Q: What is the target, and where does the binder sit on it?

A: The target is TsaE, a tRNA threonylcarbamoyladenosine biosynthesis protein from Desulfonatronospira. The binder, a nanobody, covers a patch of hydrophobic strand and helix residues along with loops that mix greasy and charged side chains.

Q: Here is the target sequence: MVDLSFVKPLFLPDEEATLELGRKLGLFFTSRGFFPAVFFCGELGTGKTTMIRGIVSALPGGDEAEVSSPSFNLANIYPTRPETLHVDLYRLQGLEPDQDVEELLAGQERLILLEWGDFLPESQRPRDRVDISLKFCNGSREALITLSGEGEKLRSSSICG

And here is the starting nanobody: QVQLVESGGGLVQAGGSLRLSCAASGRIFINYLIGWFRQAPGKEREFVAAILLVIGFTYYADSVKGRFTISRDNAKNTVYLQMNSLKPEDTAVYYCAATSSPDGGLFDGGYDYWGQGTQVTVSS

In silico complex, binder last:
């Protein structure tokens, strides 16, 4: 198992910084040809959807996507290549799926972006994943990006700006 | 608009099996939660099972876990409820329901669209 967990916190002074970090992450996924599930956690207003907009905008087909919070629709689908599933688990808080969901979240056929991903227990999260924690930091935001998994394509050495 | 049509109900002996189908028409979006509810005479409607179409997460009431299985065929816009080891207590009208945003949670029946229901009768 390759340990990819030591990515240091990134300071995000404004919304454009959040968007740009998202773009860099989307380019990183595309350059590596690997699209792991991405788990976002953080309070309302910390920039989860803004970062998702950045990621999606950097993917092939992203020009055609209208990224918005899916909080009223559980999920949005964007016509990127690979197709992007933007899922919001907020309204499913406290409910655990009655099956092994790791396999549903694994794979490279679609990019799966989960807002409120910490509502899934650790035991139900795929080993090959990205965790993004966003928090408020004195009027701005910080992001902590943790790459988990055994693939070298998930190493974080080139995504820090 | 979404329209839901249930089928597959009927009379079956205890211990038997039935497969219910919920065919959805209109604009079915992969972001929908599709649920099965049931209502026996003189009782409140109760949650049975649900599936989040986009990702395949499934949820079951405790009373049916291990006996019922919800599944989907997105190409046919159809959700199935396989009911095994049926008991007389499973006798009810079964309703399919759909929502993109369940108010009050999975169990409360605050779904946007409902079918007309299909009768399941389990004889002893």
């Amino acid at each position: 198992m390759v340990d990819l967990s030591f990515v240091k916190p990134l300071f995000l002074p404004d919304e454009e910084a959040t968007l740009e970090l998202g773009r860099k992450l989307g380019l990183f996924f595309t350059s590596r040809g690997f699209f792991p599930a991405v788990f976002f956690c953080g309070e309302l207003g910390t920039g989860k959807t803004t970062m998702i907009r950045g990621i999606v905008s950097a993917l092939p087909g992203g020009d055609e996507a209208e990224v918005s919070s899916p909080s009223f629709n559980l999920a949005n689908i964007y016509p990127t290549r690979p197709e992007t599933l933007h899922v919001d688990l907020y309204r499913l808080q406290g409910l655990e799926p009655d099956q092994d969901v790791e396999e549903l979240l694994a794979g490279q056929e679609r990019l799966i972006l989960l807002e409120w991903g910490d509502f899934l227990p650790e035991s139900q999260r795929p080993r090959d994943r990205v965790d993004i924690s966003l928090k408020f930091c004195n009027g701005s935001r910080e992001a902590l990006i943790t790459l988990s998994g055994e693939g070298e394509k998930l190493r974080s050495s080139s995504i820090c700006g | 608009q979404v329209q839901l049509v249930e089928s597959g109900g009927g009379l079956v002996q205890a211990g038997g099996s039935l497969r219910l189908s919920c065919a959805a028409s209109g604009r079915i979006f992969i972001n929908y939660l599709i649920g099965w509810f049931r209502q026996a005479p003189g009782k409140e409607r109760e949650f049975v099972a649900a599936i989040l179409l986009v990702i395949g997460f499934t949820y079951y009431a405790d009373s049916v876990k291990g006996r019922f299985t919800i599944s989907r065929d997105n190409a046919k816009n159809t959700v199935y409820l396989q009911m095994n080891s049926l008991k007389p207590e499973d006798t009810a009208v079964y309703y399919c329901a759909a929502t993109s945003s369940p108010d009050g949670g999975l169990f409360d029946g605050g779904y946007d669209y409902w079918g007309q229901g299909t009768q399941v009768t389990v004889s002893s």

Numbering each chain sequentially, with no antibody scheme, how do they meet?

A: All structures and outcomes here are computed predictions, not measurements. In the binder's CDR1, I30 and N31 touch the target's I77 and A75. In CDR2, V54 rests on the target's A75, I77 and L85, and F57 lies among its P97, V101, L104, L105 and L120. Framework K65 pairs with target D98, while CDR3 runs along the target's F72 to L74, R91 and L95. Each mutant is compared with the parent sequence, meaning the best design so far.

Q: Is the nanobody predicted to bind better with L106G?

A: No, about the same, so the parent sequence stays. L106 in CDR3 leans on target L95, which glycine only grazes. The salt bridge from binder D103 to target R91 also goes, as does the packing of binder S100 against target N73. None of these contacts seems essential.

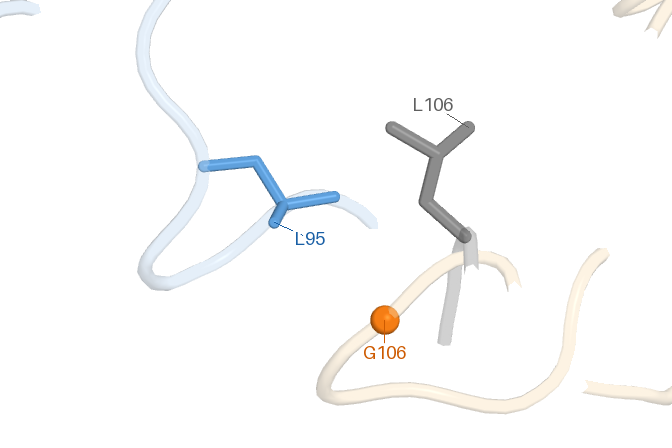
L106G near target L95, with the old binder laid onto the new pose, the old side chain in gray, the new residue in orange and the target's in blue. In every panel, a dashed line is a polar contact in that particular model; some don't hold up in repeat predictions, and the text doesn't count them.

Q: How does the S100T mutant fare against the parent sequence?

A: It fares about equally in the predictions and is not kept. Threonine retains a hydroxyl, and this CDR3 position still hydrogen-bonds to target N73 and to the backbone of target L74. Packing against N73 is lost, along with binder D103's salt bridge, at no evident cost.

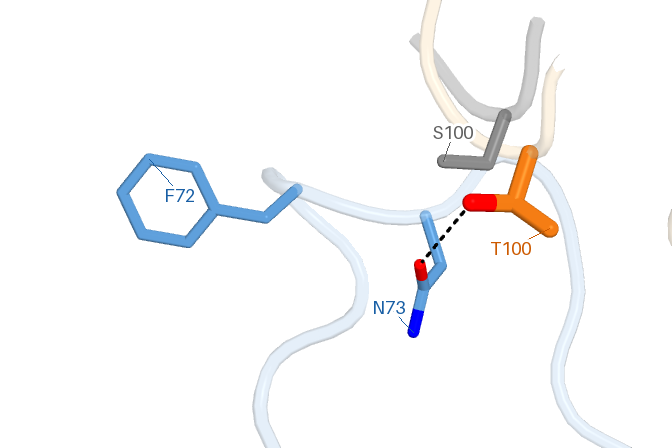
S100T with target F72 and N73.

Q: Describe how the mutant with D103R and G110S is expected to bind.

A: It is expected to bind much as the parent sequence does, and neither mutation is retained. In CDR3, D103 forms a salt bridge with target R91, whereas arginine finds no lasting partner. Binder position 110 has none before or after, and binder S100 stops packing against target N73. Tolerance of a charge reversal suggests that the salt bridge adds little.

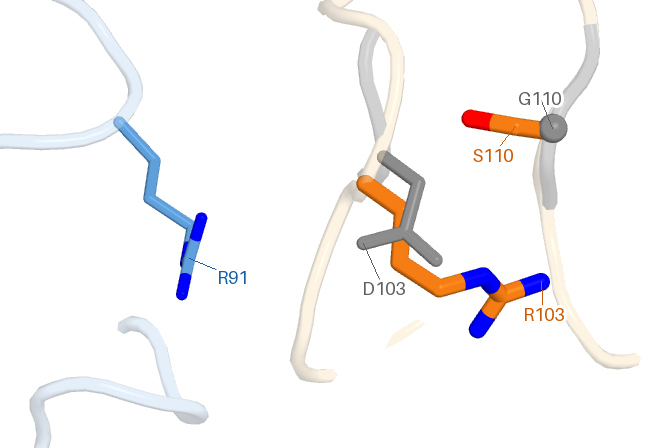
D103R and G110S with target R91.

Q: Does S101Q reduce the predicted affinity?

A: No, it leaves it about as is, and serine stays. Both side chains at this CDR3 position touch target F72, but glutamine gives up the hydrogen bond to target R91. Neighbouring binder S100 also loses its hydrogen bond to target N73, so both bonds appear dispensable.

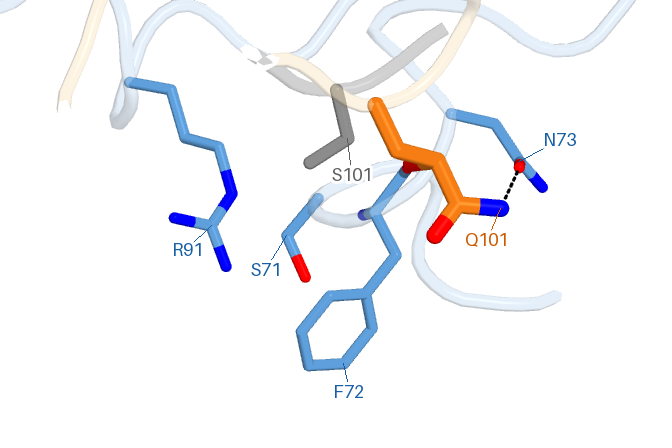
S101Q with target S71, F72, N73 and R91.

Q: Does the F57L mutant bind more tightly than the parent sequence?

A: No; predicted binding is far weaker, so F57 stays. This CDR2 ring fills a hydrophobic pocket lined by the target's P97, V101, L104, L105 and L120. With leucine, the nanobody cannot be placed reliably. Leucine is greasy too, so the pocket probably needs the ring's size or flat shape.

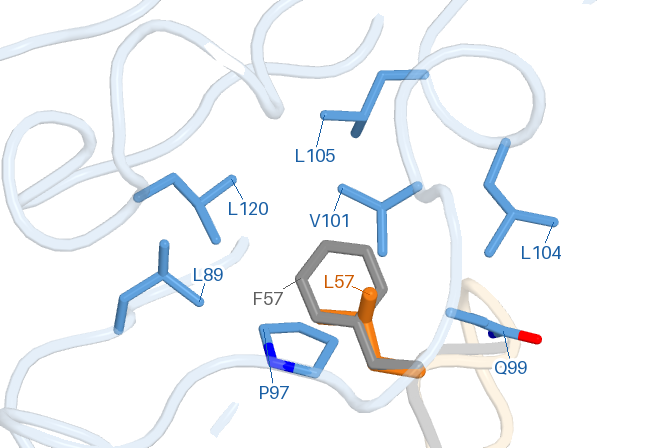
F57L laid onto the earlier design's pose, among target residues including P97, V101, L104, L105 and L120.

Q: Is I30R expected to increase affinity?

A: Yes, an increase is expected, and this mutant becomes the parent sequence. I30 in CDR1 rests against target I77. Arginine keeps that contact and adds a salt bridge to target E83. The new pairing plausibly outweighs the nearby positive charge of target R110 and the loss of binder D103's salt bridge and S100's packing against target N73.

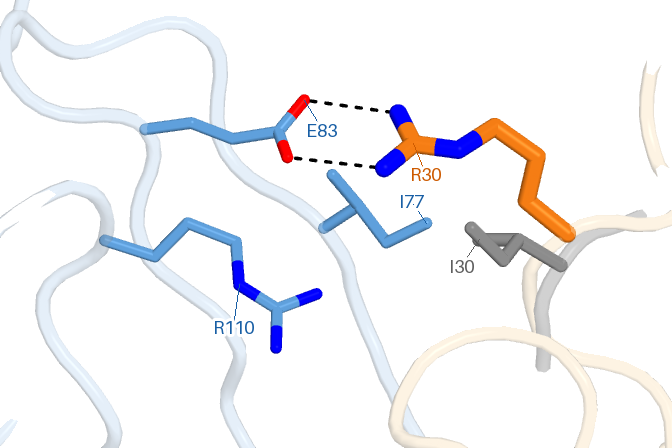
I30R with target I77, E83 and R110.

Q: Does the nanobody bind better with P102G and G110D?

A: No, predicted binding is about the same, and both are dropped. In CDR3, proline's contact with target L74 gives way to a hydrogen bond from the glycine backbone to target R91, possibly an even trade. Binder position 110 still makes no lasting contact.

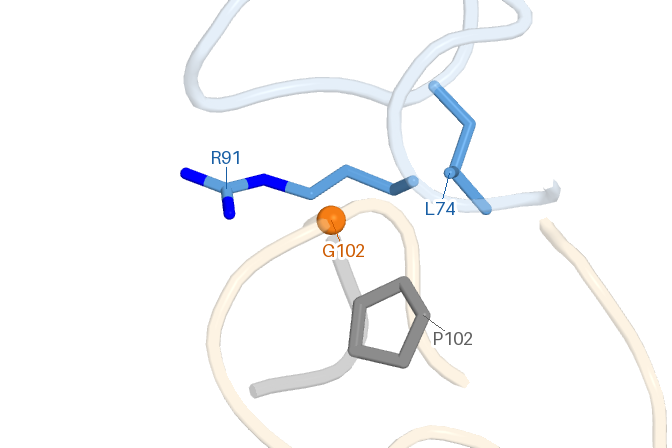
P102G with target L74 and R91.

Q: How does the D103E mutant fare?

A: About equally, by prediction, so aspartate remains. In the current parent sequence, D103 only brushes target R91. Glutamate carries the same charge on a longer arm but engages it no better.

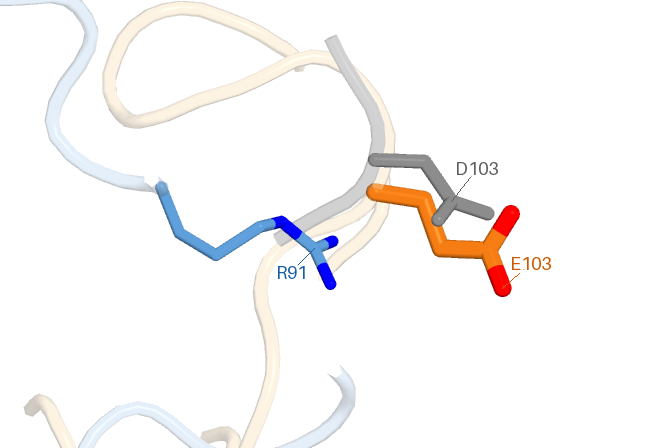
D103E with target R91.

Q: How does the F57K mutant bind compared with the parent sequence?

A: It is predicted to bind far more weakly and is discarded. The ring's contacts with target P97, V101, L104 and L105 give way to a complex with no dependable arrangement. Losing the ring is the likely cause, as with leucine, and burying a charge here could add to the cost.

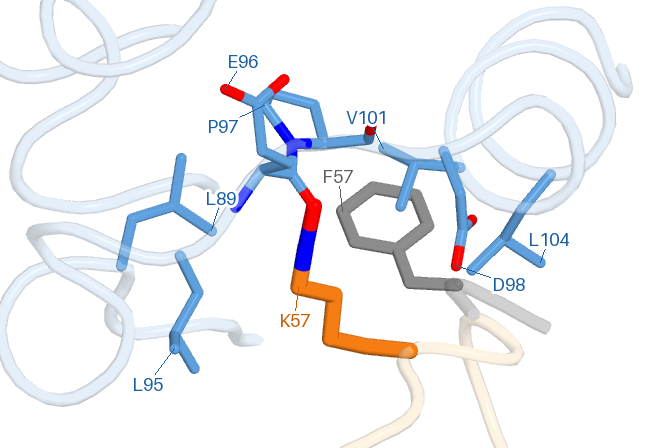
F57K among target residues including L89, P97, V101 and L104.

Q: Do P102I and F107S together reduce affinity?

A: Yes, they reduce the computed affinity, and neither is carried forward. Isoleucine keeps proline's contact with target L74 and also reaches the target's R91 and L92, while serine loses F107's hold on target L95. Elsewhere, binder L33 comes off target L74, and binder F57 off target L105. Lost hydrophobic cover on L95 may be responsible, but the two CDR3 mutations cannot be separated here.

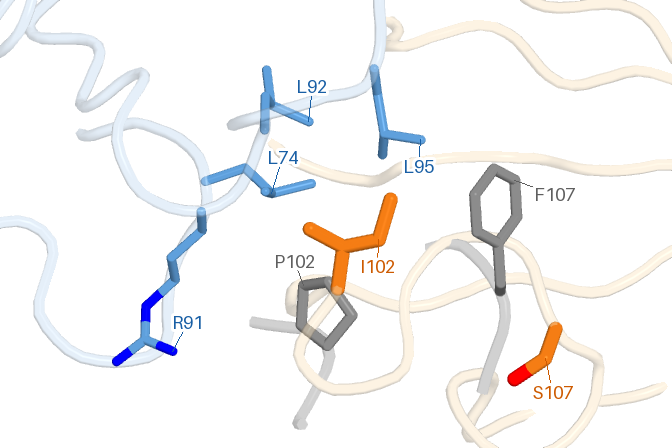
P102I and F107S with target L74, R91, L92 and L95.

Q: Does the mutant with F57V and L106N bind more tightly?

A: No; modelled binding is far weaker, and the parent sequence stands. Beforehand, F57 occupies its pocket and L106 covers target L92 and L95. Afterwards, there is no trustworthy placement from which to read contacts. The other F57 mutants make the small valine the likelier culprit, though L106N may contribute.

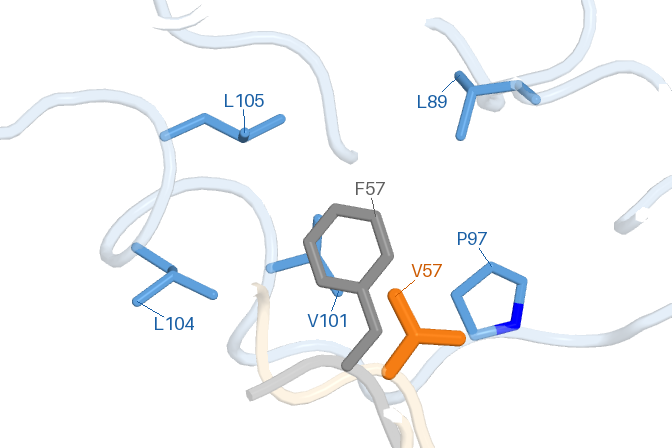
F57V with target L89, P97, V101, L104 and L105.

Q: Is L106I expected to increase affinity?

A: No; essentially no change is expected, so leucine stays. Both isomers lie against target L92 and L95, which suggests that this surface cares little about how the side chain branches.

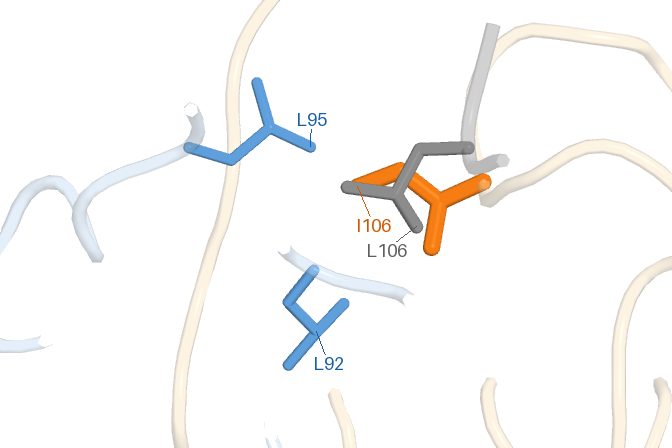
L106I with target L92 and L95.

Q: Does the nanobody bind better with P102S?

A: Yes, it is predicted to bind better, and P102S joins I30R in the parent sequence. Proline's contact with target L74 is replaced by a backbone-to-backbone hydrogen bond with target F72, although binder V54 loses its backbone bond to target R110. Serine has the backbone NH that proline lacks. So does glycine, which brings no gain alongside G110D, so serine's side chain or lesser flexibility may help position the loop.

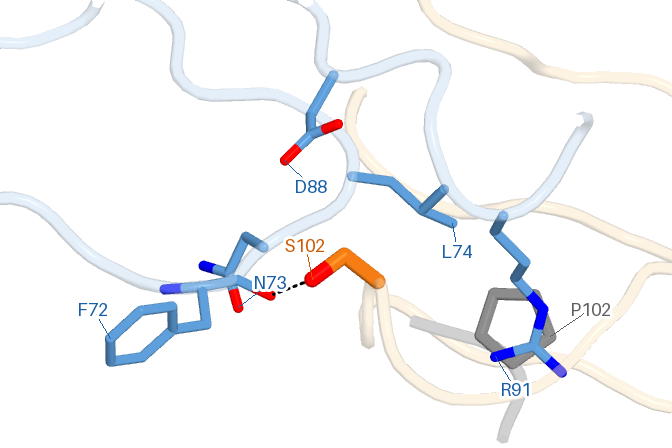
P102S, with the old binder laid onto the new pose, beside target F72, N73, L74, D88 and R91.

Q: How does the G104D mutant fare against the parent sequence?

A: It fares worse in the predictions, so glycine is kept. Neither residue at this CDR3 position holds a steady contact with the target. Elsewhere, binder I55 moves from target V87 to I112, binder L106 picks up target L74, and binder R30 nears the like-charged target R110. These shifts do not clearly explain the decline.

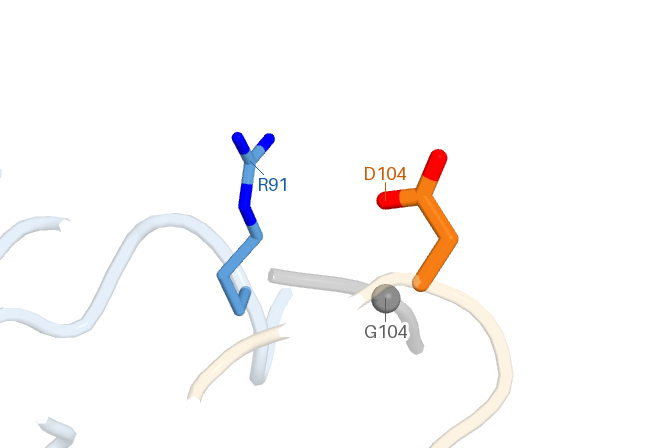
G104D with target R91.

Q: Describe how the mutant with L106G and F107V binds.

A: It is predicted to bind more tightly and becomes the parent sequence. Position 106 exchanges leucine's contact with target L92 for a backbone hydrogen bond to target R91, while valine preserves F107's contact with target L95. Binder L33 shifts from target L74 to R91, binder V54 gains target V87, and the backbone of binder Y60 bonds to target D98. Smaller residues may let CDR3 settle around R91. L106G alone is neutral in the starting design, but the parent sequence differs here, so neither mutation can take sole credit.

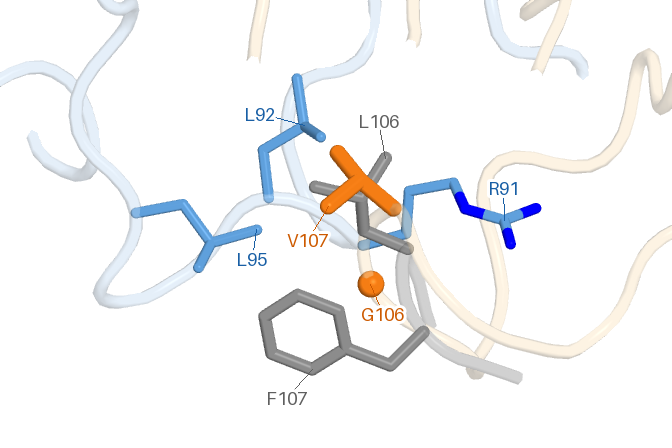
L106G and F107V with target R91, L92 and L95.

Q: Which design comes out best overall?

A: The one carrying I30R, P102S, L106G and F107V. It is predicted to bind far better than the start, and its interface is modelled with confidence.

Its sequence is: QVQLVESGGGLVQAGGSLRLSCAASGRIFRNYLIGWFRQAPGKEREFVAAILLVIGFTYYADSVKGRFTISRDNAKNTVYLQMNSLKPEDTAVYYCAATSSSDGGGVDGGYDYWGQGTQVTVSS

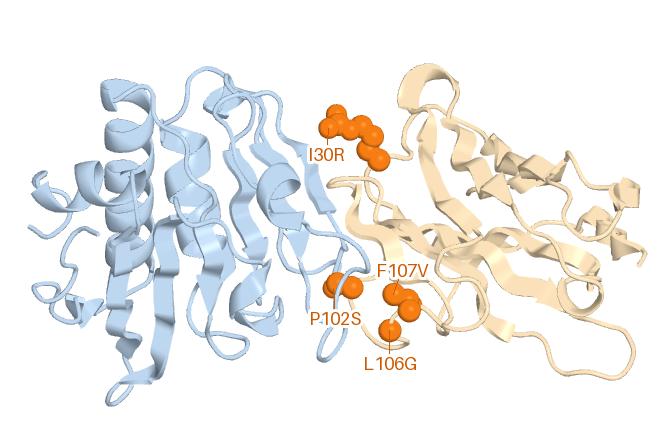
The whole final complex, with the target pale blue, the binder pale orange and the changes I30R, P102S, L106G and F107V as orange spheres.

Q: What does this target want from a binder?

A: Above all, the predictions favor phenylalanine at binder position 57, in the pocket formed by the target's P97, V101, L105 and L120. Around it, the best design keeps hydrophobic V54 on the target's strands, Y59 on the target's L92 to P97 loop, and T58, Y60 and K65 around target D98, though no mutation tests these. In CDR1, the predictions favor arginine at 30, which both touches target I77 and pairs with target E83.

In CDR3, they favor small residues whose backbone can hydrogen-bond to target F72 or R91: serine at 102, glycine at 104, and glycine at 106 together with a compact hydrophobic valine at 107 over target L95. The charge at binder positions 103 and 110 seems to matter little. They argue against aspartate at 104, against isoleucine at 102 combined with serine at 107, and most strongly against trading the ring at 57 for a smaller aliphatic or a positively charged side chain.